User: What is the target?

Advisor: It is a YhcG N-terminal domain-containing protein from Paraburkholderia, and the sequence may cover just one domain. The site is mostly helical, with an exposed hydrophobic patch bordered by charged side chains and loops.

User: The binder is an 86-residue minibinder, and these are the sequences.

Target: MTDLLPNSPDYALWLTSLKLRVEQARQRAALSVNRELIGLYWQIGHDILERQERQGWGAKVIDRLASDLKAAFPDMRSFSPRNLKYMRAFAEA

Starting binder: SLKEEYFEVMTEFREKFGRNLNSMKERHGMGDVVDFMLMIIASLGDYGKVLKARLLAHEKMQAIRADPESYSVDELFDVILEVIQQ

The predicted pose of the binder on its target:
């Protein structure tokens, strides 16, 4: 039977604080990646808009793009046809 | 703090893309702006999904979703930032 050396209240308080700091750092890292994704969403919307308006891409391009992006990036849930239409509307300004 | 980071991200988004959101409201309606912002919030990491759930439960957000065209983009952001600060 092995007891961990630090059973004092001081260790428990420090450990609670450390766990909180670790979790906050992990969430900040994830948030920084998502900050980059907002800019990407604008660019995707802009590219769709330009190609539909200037290069004659058909109405079904959004469905095709959603399918291709989901296949390429299965861990990203933002690439539904509905969300791509929102990204296009967002960039339309 | 983490709340401050989410507050800064949403404030930066508002400043950078406020014109885009107002244009989106004019062209597509405020309902679409609300739905788009919920998508953005849910994309902000694991805590973003928690923020979306808290926002959907918030009384002011429920009022906005019931009659979106009665509210401005600025009023939507006021609720979002309030929920972040809770």
């Amino acid at each position: 039977m092995t007891d961990l050396l630090p059973n004092s209240p001081d260790y428990a308080l420090w450990l609670t604080s450390l766990k909180l700091r670790v979790e906050q750092a992990r969430q900040r890292a994830a948030l920084s990646v998502n900050r980059e994704l907002i800019g990407l969403y604008w660019q995707i919307g802009h590219d769709i808009l330009e190609r539909q308006e200037r290069q004659g891409w058909g109405a079904k391009v959004i469905d095709r793009l959603a399918s291709d992006l989901k296949a390429a990036f299965p861990d990203m849930r933002s690439f539904s046809p509905r969300n791509l239409k929102y990204m296009r509307a967002f960039a339309e300004a | 703090s983490l709340k401050e980071e989410y507050f800064e991200v949403m404030t930066e988004f508002r400043e950078k893309f406020g014109r885009n959101l107002n244009s989106m409201k004019e062209r597509h309606g405020m309902g679409d702006v609300v739905d788009f912002m919920l998508m953005i919030i849910a994309s902000l990491g694991d805590y973003g999904k928690v923020l979306k759930a808290r926002l959907l439960a918030h009384e002011k957000m429920q009022a906005i979703r019931a009659d979106p065209e009665s509210y401005s983009v600025d009023e939507l952001f006021d609720v979002i930032l309030e929920v972040i600060q809770q």

How do they meet?

Advisor: The binder's first two helices lie across target Ile38, Tyr41, Trp42, Tyr86 and Phe90, with Arg35 and Glu92 at the edges. All structures and binding effects here are a model's predictions, presumably reasonable but not measured. Each variant swaps binder residues and is compared with the baseline, the best design so far.

User: What happens with S1D and M24R?

Advisor: Ser1 only grazes target Arg28, while Met24 rests against target Tyr86 and Ala89. The variant is predicted to bind more weakly, and the model cannot place it reliably. Putting a charge against that largely nonpolar surface may be costly, though the swaps are not separated.

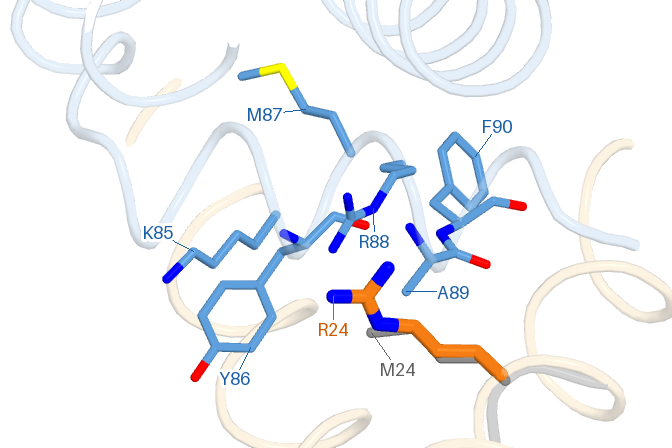
M24R laid onto the earlier pose near target Tyr86 and Ala89, with the old side chain gray, the new one orange and target residues blue. These views use one predicted model apiece and draw its polar contacts as dashes; the discussion ignores those that don't recur across predictions.

User: And M24L with S43D?

Advisor: Met24 again gives up its place by target Tyr86 and Ala89, and Ser43 has a backbone hydrogen bond with target Asn34. Predicted binding is reduced, with no dependable pose. Branched leucine may fit less well than methionine, or aspartate may be hard to bury.

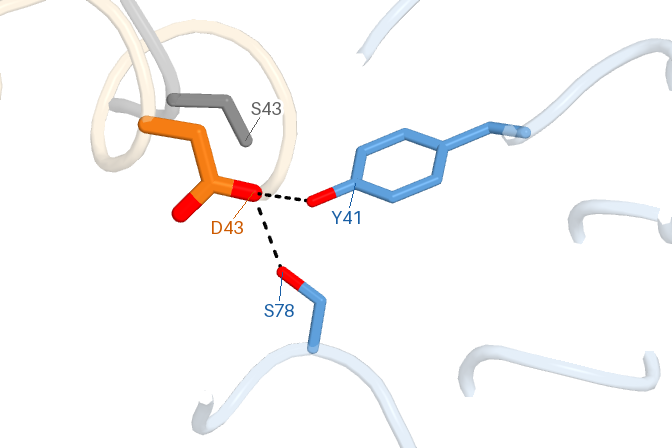
S43D beside target Tyr41 and Ser78.

User: What about F13Y and F17P?

Advisor: Both phenylalanines touch target Ile38 and Phe90, and Phe17 also reaches target Trp42. The pair is predicted to destabilize the complex, whose arrangement becomes uncertain. Proline is the likelier cause, since it removes a ring and disrupts a helix's backbone hydrogen bonding.

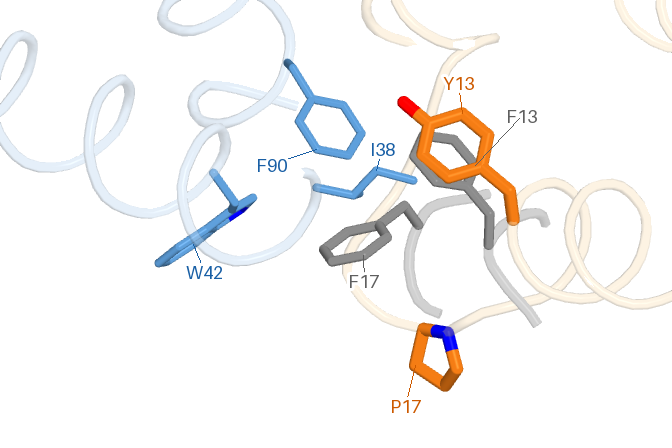
F13Y and F17P with target Ile38, Trp42 and Phe90.

User: How do Y6F and E15R fare?

Advisor: Tyr6 leans on target Leu31, and Glu15 has no steady partner. Predicted binding is essentially unchanged. Phe6 still meets Leu31 and Arg15 stays free, although binder Phe17 loses target Trp42. The hydroxyl at position 6 seems dispensable.

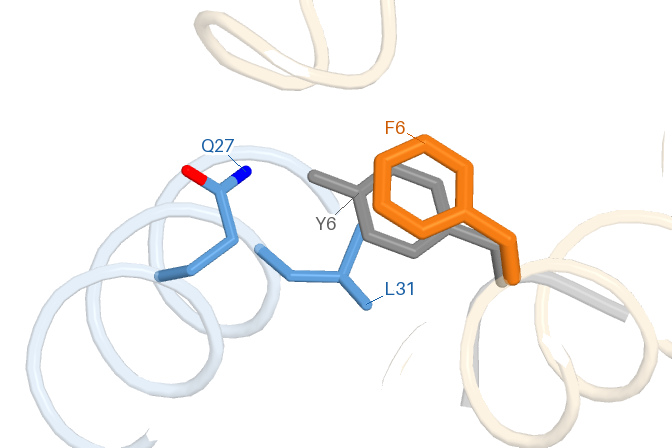
Y6F near target Gln27 and Leu31.

User: What do L2M and E8Q do?

Advisor: Leu2 contacts target Gln27, and Glu8 brushes target Arg35. The variant is predicted to bind about as tightly as the baseline. Both new residues keep those contacts, while binder Leu44 loses target Leu31. These peripheral positions appear to accept similar side chains.

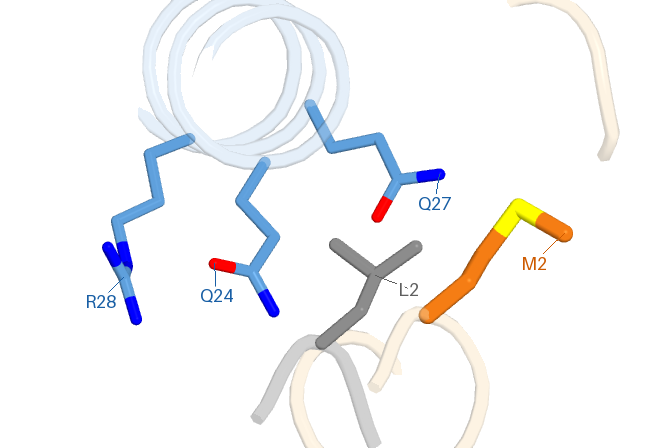
L2M near target Gln24, Gln27 and Arg28.

User: And F17M with F36L?

Advisor: Phe17 sits against target Ile38, Trp42 and Phe90, and Phe36 against target Tyr86 and Phe90. This variant is less likely to bind, by the model, which settles on no clear pose. Losing both rings may leave the hydrophobic patch poorly covered.

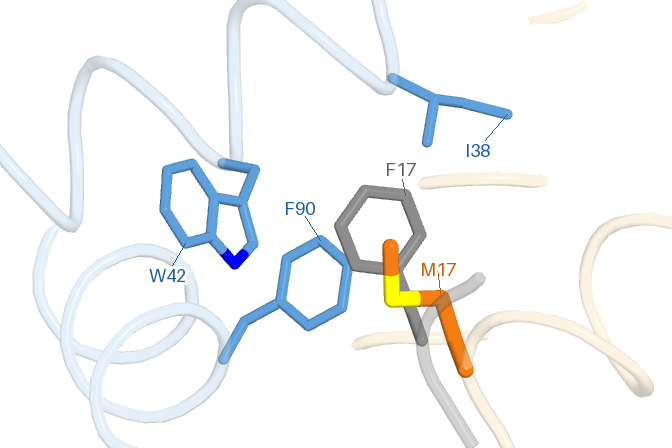
F17M with target Ile38, Trp42 and Phe90.

User: Suppose F36L comes with D35W instead?

Advisor: Alongside Phe36, Asp35 touches target Tyr86 and hydrogen-bonds to it. Predicted binding stays about level. Leu36 keeps target Tyr86 and Phe90, while Trp35 trades the hydrogen bond for packing against target Arg82 and Tyr86. Leucine can evidently serve here, which points toward F17M in the previous variant, unless tryptophan is compensating.

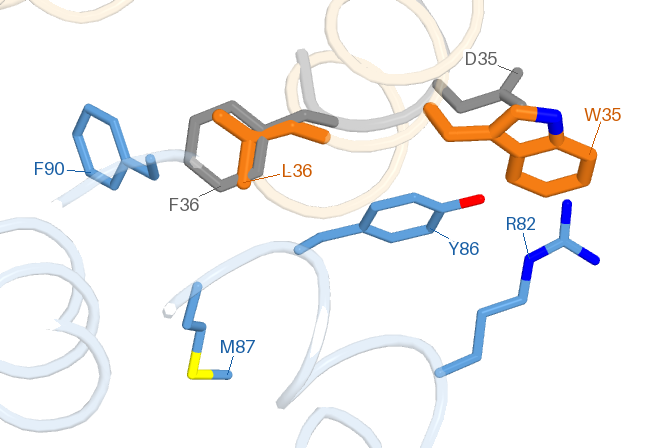
F36L and D35W near target Arg82, Tyr86 and Phe90.

User: What about N20D and F36Y?

Advisor: Asn20 hydrogen-bonds to the backbone of target Phe90 and touches target Ala93, while Phe36 meets target Tyr86 and Phe90. Weaker binding is predicted, without a trustworthy pose. Aspartate cannot donate a hydrogen bond to a backbone carbonyl as asparagine can, and the tyrosine hydroxyl may also be unwelcome.

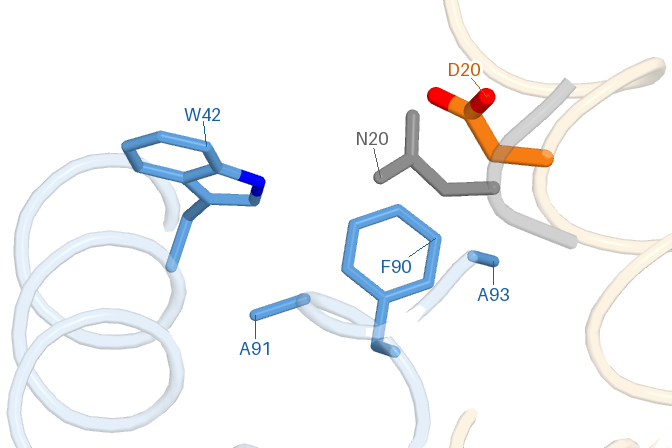
N20D near target Trp42, Phe90 and Ala93.

User: How about E5L and F17Y?

Advisor: Glu5 lies against target Arg28, and Phe17 against target Ile38, Trp42 and Phe90. The variant is predicted to bind more tightly and becomes the baseline. Leu5 meets target Ala30 and Leu31, Tyr17 retains the ring's partners, and binder Ser1 gains a backbone hydrogen bond with target Gln27. Added nonpolar contact at position 5 may help, but either swap could be responsible.

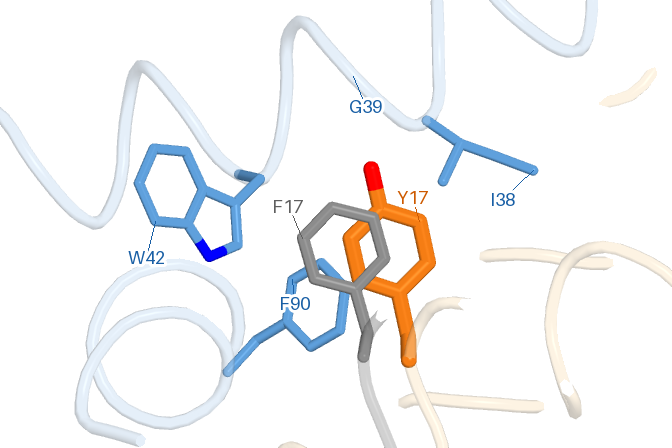
F17Y with target Ile38, Gly39, Trp42 and Phe90.

User: What happens with E12A and F13V?

Advisor: Glu12 forms a salt bridge with target Arg35, and Phe13 covers target Ile38 and Phe90. Predicted binding is sharply reduced, and the binder's placement is unclear. Valine is short and favors helices poorly, so it probably leaves a gap, while alanine removes a favorable charge.

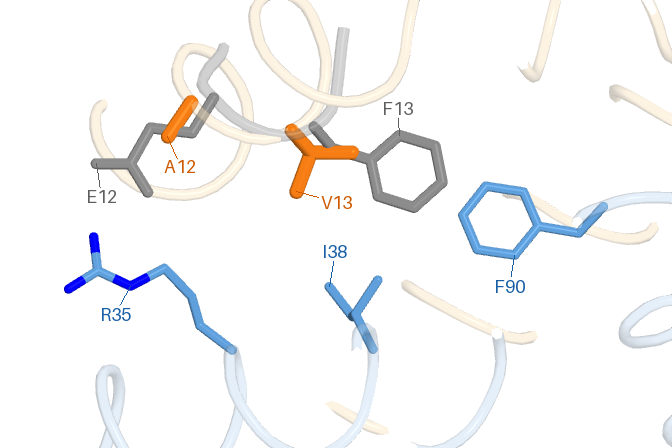
F13V and E12A near target Arg35, Ile38 and Phe90.

User: And D35Y with L44Y?

Advisor: In this baseline, Asp35 forms a salt bridge with target Arg82 and a hydrogen bond with target Tyr86, and Leu44 touches target Asn34. The swaps are predicted to destabilize the complex. Tyr35 keeps both partners through packing alone, Tyr44 adds target Leu31, and binder Glu8 loses a salt bridge to target Arg35. Since tryptophan was tolerated at 35, bulk at 44 may be the problem.

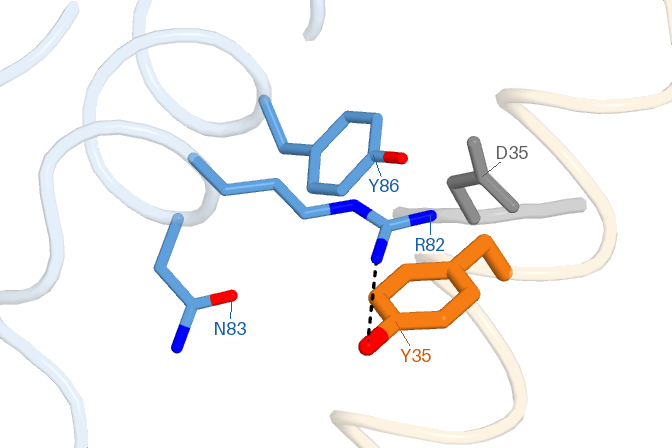
D35Y near target Arg82, Asn83 and Tyr86.

User: What of F36V and L44V?

Advisor: Phe36 contacts target Tyr86 and Phe90, and Leu44 target Asn34. The variant is far less likely to bind, by the model, and no reliable arrangement emerges. Valine probably lacks leucine's reach, and two of them may weaken the second helix.

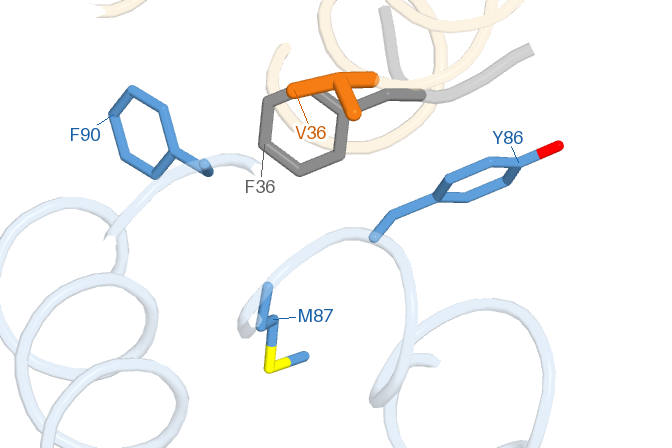
F36V with target Tyr86, Met87 and Phe90.

User: How do L5Q and F13M fare?

Advisor: Leu5 touches target Ala30 and Leu31, and Phe13 target Ile38 and Phe90. Predicted binding is improved, so both swaps join Tyr17 in the baseline. Gln5 lies against target Val33 and hydrogen-bonds to its backbone, while binder Leu2 and Tyr6 now meet target Ser32 and Val33. Met13 keeps the old partners. Glutamine may secure the loop and flexible methionine may fit the patch well, but neither is isolated.

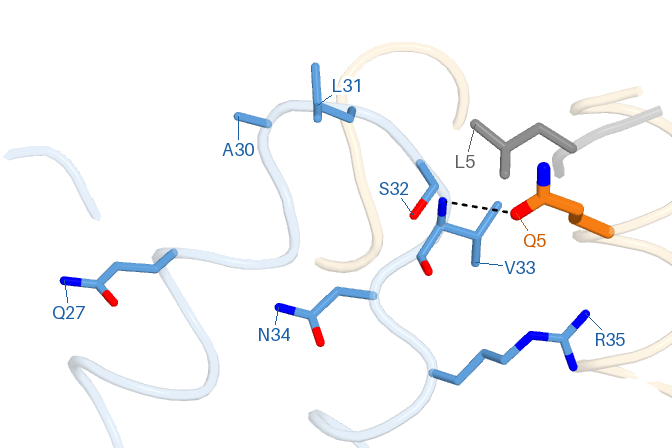
L5Q near target Leu31, Ser32, Val33 and Asn34.

User: What about L2Y and S23I?

Advisor: Leu2 rests on target Ser32, and Ser23 on target Ala93. Predicted binding hardly moves. Tyr2 finds no steady partner, Ile23 keeps Ala93, and salt bridges form from binder Glu12 and Arg27 to target Arg35 and Glu92, respectively. These edge contacts may matter little, or gains and losses may cancel.

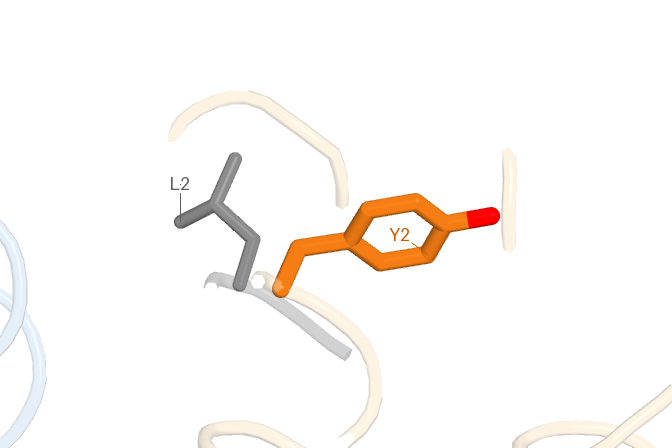
L2Y with the old binder laid onto the new pose and no target residue close enough to draw.

User: And E12R with M24Q?

Advisor: Glu12 now only skims target Arg35, while Met24 contacts target Tyr86 and Ala89. The variant is predicted to bind much more weakly. Arg12 has no steady contact, Gln24 keeps only Ala89, and binder Leu44 loses its hold on target Val33 and Asn34. Repulsion from Arg35 and poorer cover of Tyr86 are both plausible causes.

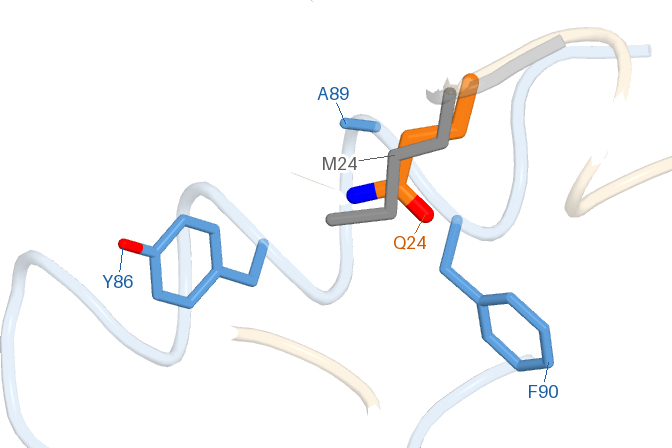
M24Q near target Tyr86, Ala89 and Phe90.

User: What do Q5W and Y17V do?

Advisor: Gln5 bonds to the backbone of target Val33, and Tyr17 spans target Ile38, Trp42 and Phe90. They are predicted to destabilize the complex severely, leaving its pose unresolved. Valine probably cannot fill the ring's space, and tryptophan may crowd the loop.

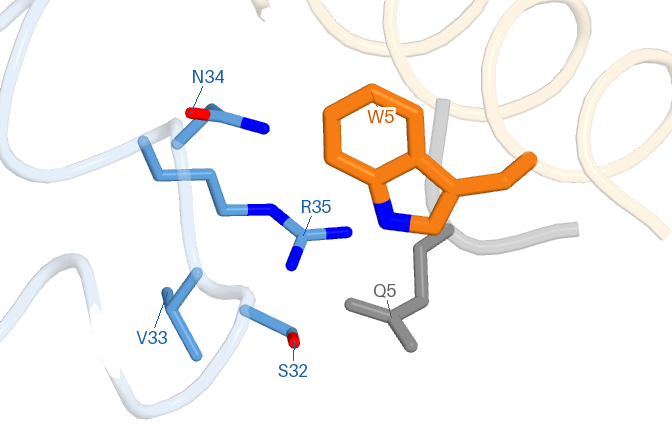
Q5W near target Ser32, Val33, Asn34 and Arg35.

User: How about D35S and F36G?

Advisor: Asp35 makes polar bonds to target Arg82 and Tyr86, and Phe36 touches target Tyr86, Met87 and Phe90. Predicted binding is greatly reduced. Ser35 merely rests against Tyr86, Gly36 scarcely reaches it, and binder Gln5 leaves target Val33. Glycine likely opens a cavity and loosens the helix, perhaps compounded by the lost polar bonds.

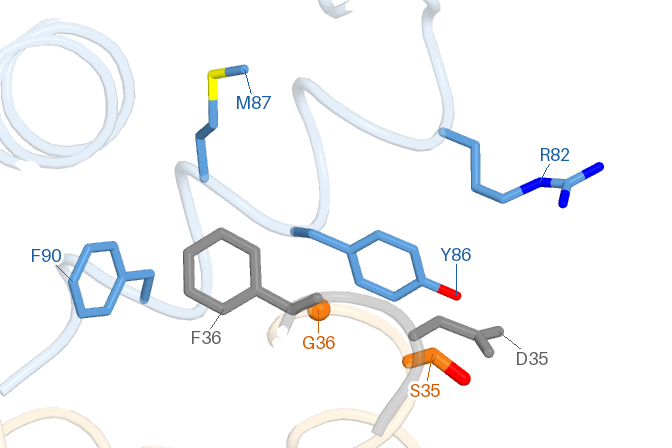
D35S and F36G near target Arg82, Tyr86, Met87 and Phe90.

User: And E8Y with F36L?

Advisor: Glu8 forms a salt bridge with target Arg35, and Phe36 contacts target Tyr86, Met87 and Phe90. The variant is about as likely to bind, by the model. Tyr8 meets target Leu31, Leu36 keeps Tyr86 and Phe90, and binder Gln5 moves its hydrogen bond to target Asn34. Leucine again seems sufficient at 36, and the salt bridge looks replaceable.

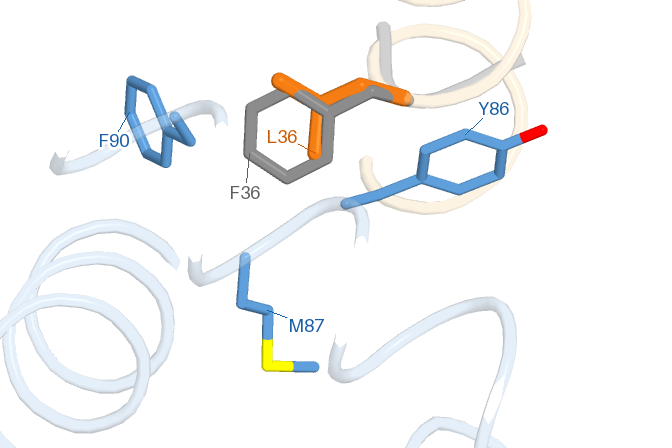
F36L with target Tyr86, Met87 and Phe90.

User: What happens with N20F and S43T?

Advisor: Asn20 bonds to the backbone of target Phe90, and Ser43 touches and hydrogen-bonds to target Tyr41. Much weaker binding is predicted. Phe20 contacts target Trp42, Phe90 and Ala93 but loses the hydrogen bond. Thr43 keeps its bond and touches target Ser78, while binder Gln5 leaves target Val33. As with N20D, the missing donor may matter, though threonine's extra methyl could contribute.

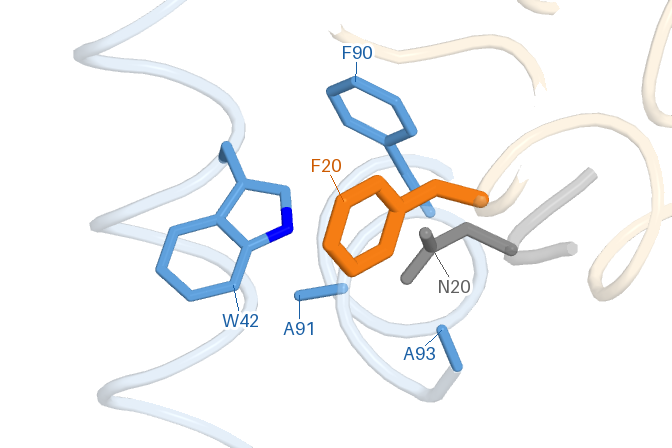
N20F near target Trp42, Phe90 and Ala93.

User: Which design comes out best?

Advisor: It is the baseline carrying E5Q, F13M and F17Y, which is predicted to bind far more tightly than the starting design, with a confidently modelled interface.

Final binder: SLKEQYFEVMTEMREKYGRNLNSMKERHGMGDVVDFMLMIIASLGDYGKVLKARLLAHEKMQAIRADPESYSVDELFDVILEVIQQ

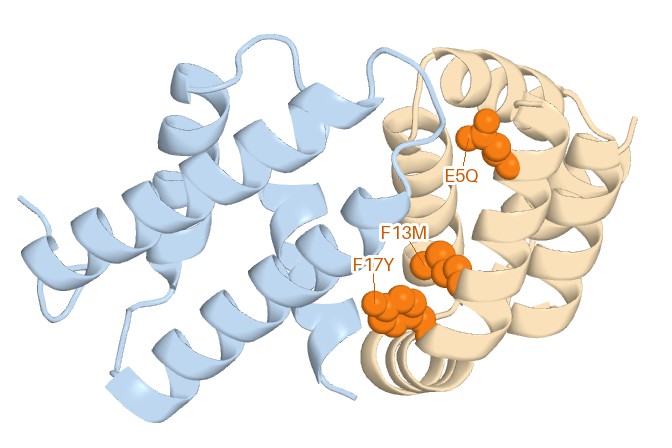
The whole final complex, with the target pale blue, the binder pale orange and side chains that differ from the start as orange spheres.

User: So what does this target want from a binder?

Advisor: The predictions favor substantial hydrophobic side chains over target Ile38, Trp42, Tyr86 and Phe90. In the binder, that means methionine or phenylalanine at 13, a ring such as tyrosine at 17, methionine at 24, and phenylalanine or leucine at 36. Met39 and Ile40 also meet target Tyr41, but no variant tests them.

Around that core, they favor binder Asn20 bonding to the target's Phe90 backbone, Gln5 and Leu44 along the target's Val33 loop, a small Ser43 beside target Tyr41, and Glu12 near target Arg35. Binder positions 2, 6, 8, 15 and 23 appear tolerant, and 35 accepts tryptophan as well as aspartate.

They disfavor valine, glycine or proline in the hydrophobic core, polar residues at 24, a positive charge facing target Arg35, and loss of the hydrogen-bond donor at 20. Because the swaps come in pairs, each single-position preference remains an inference.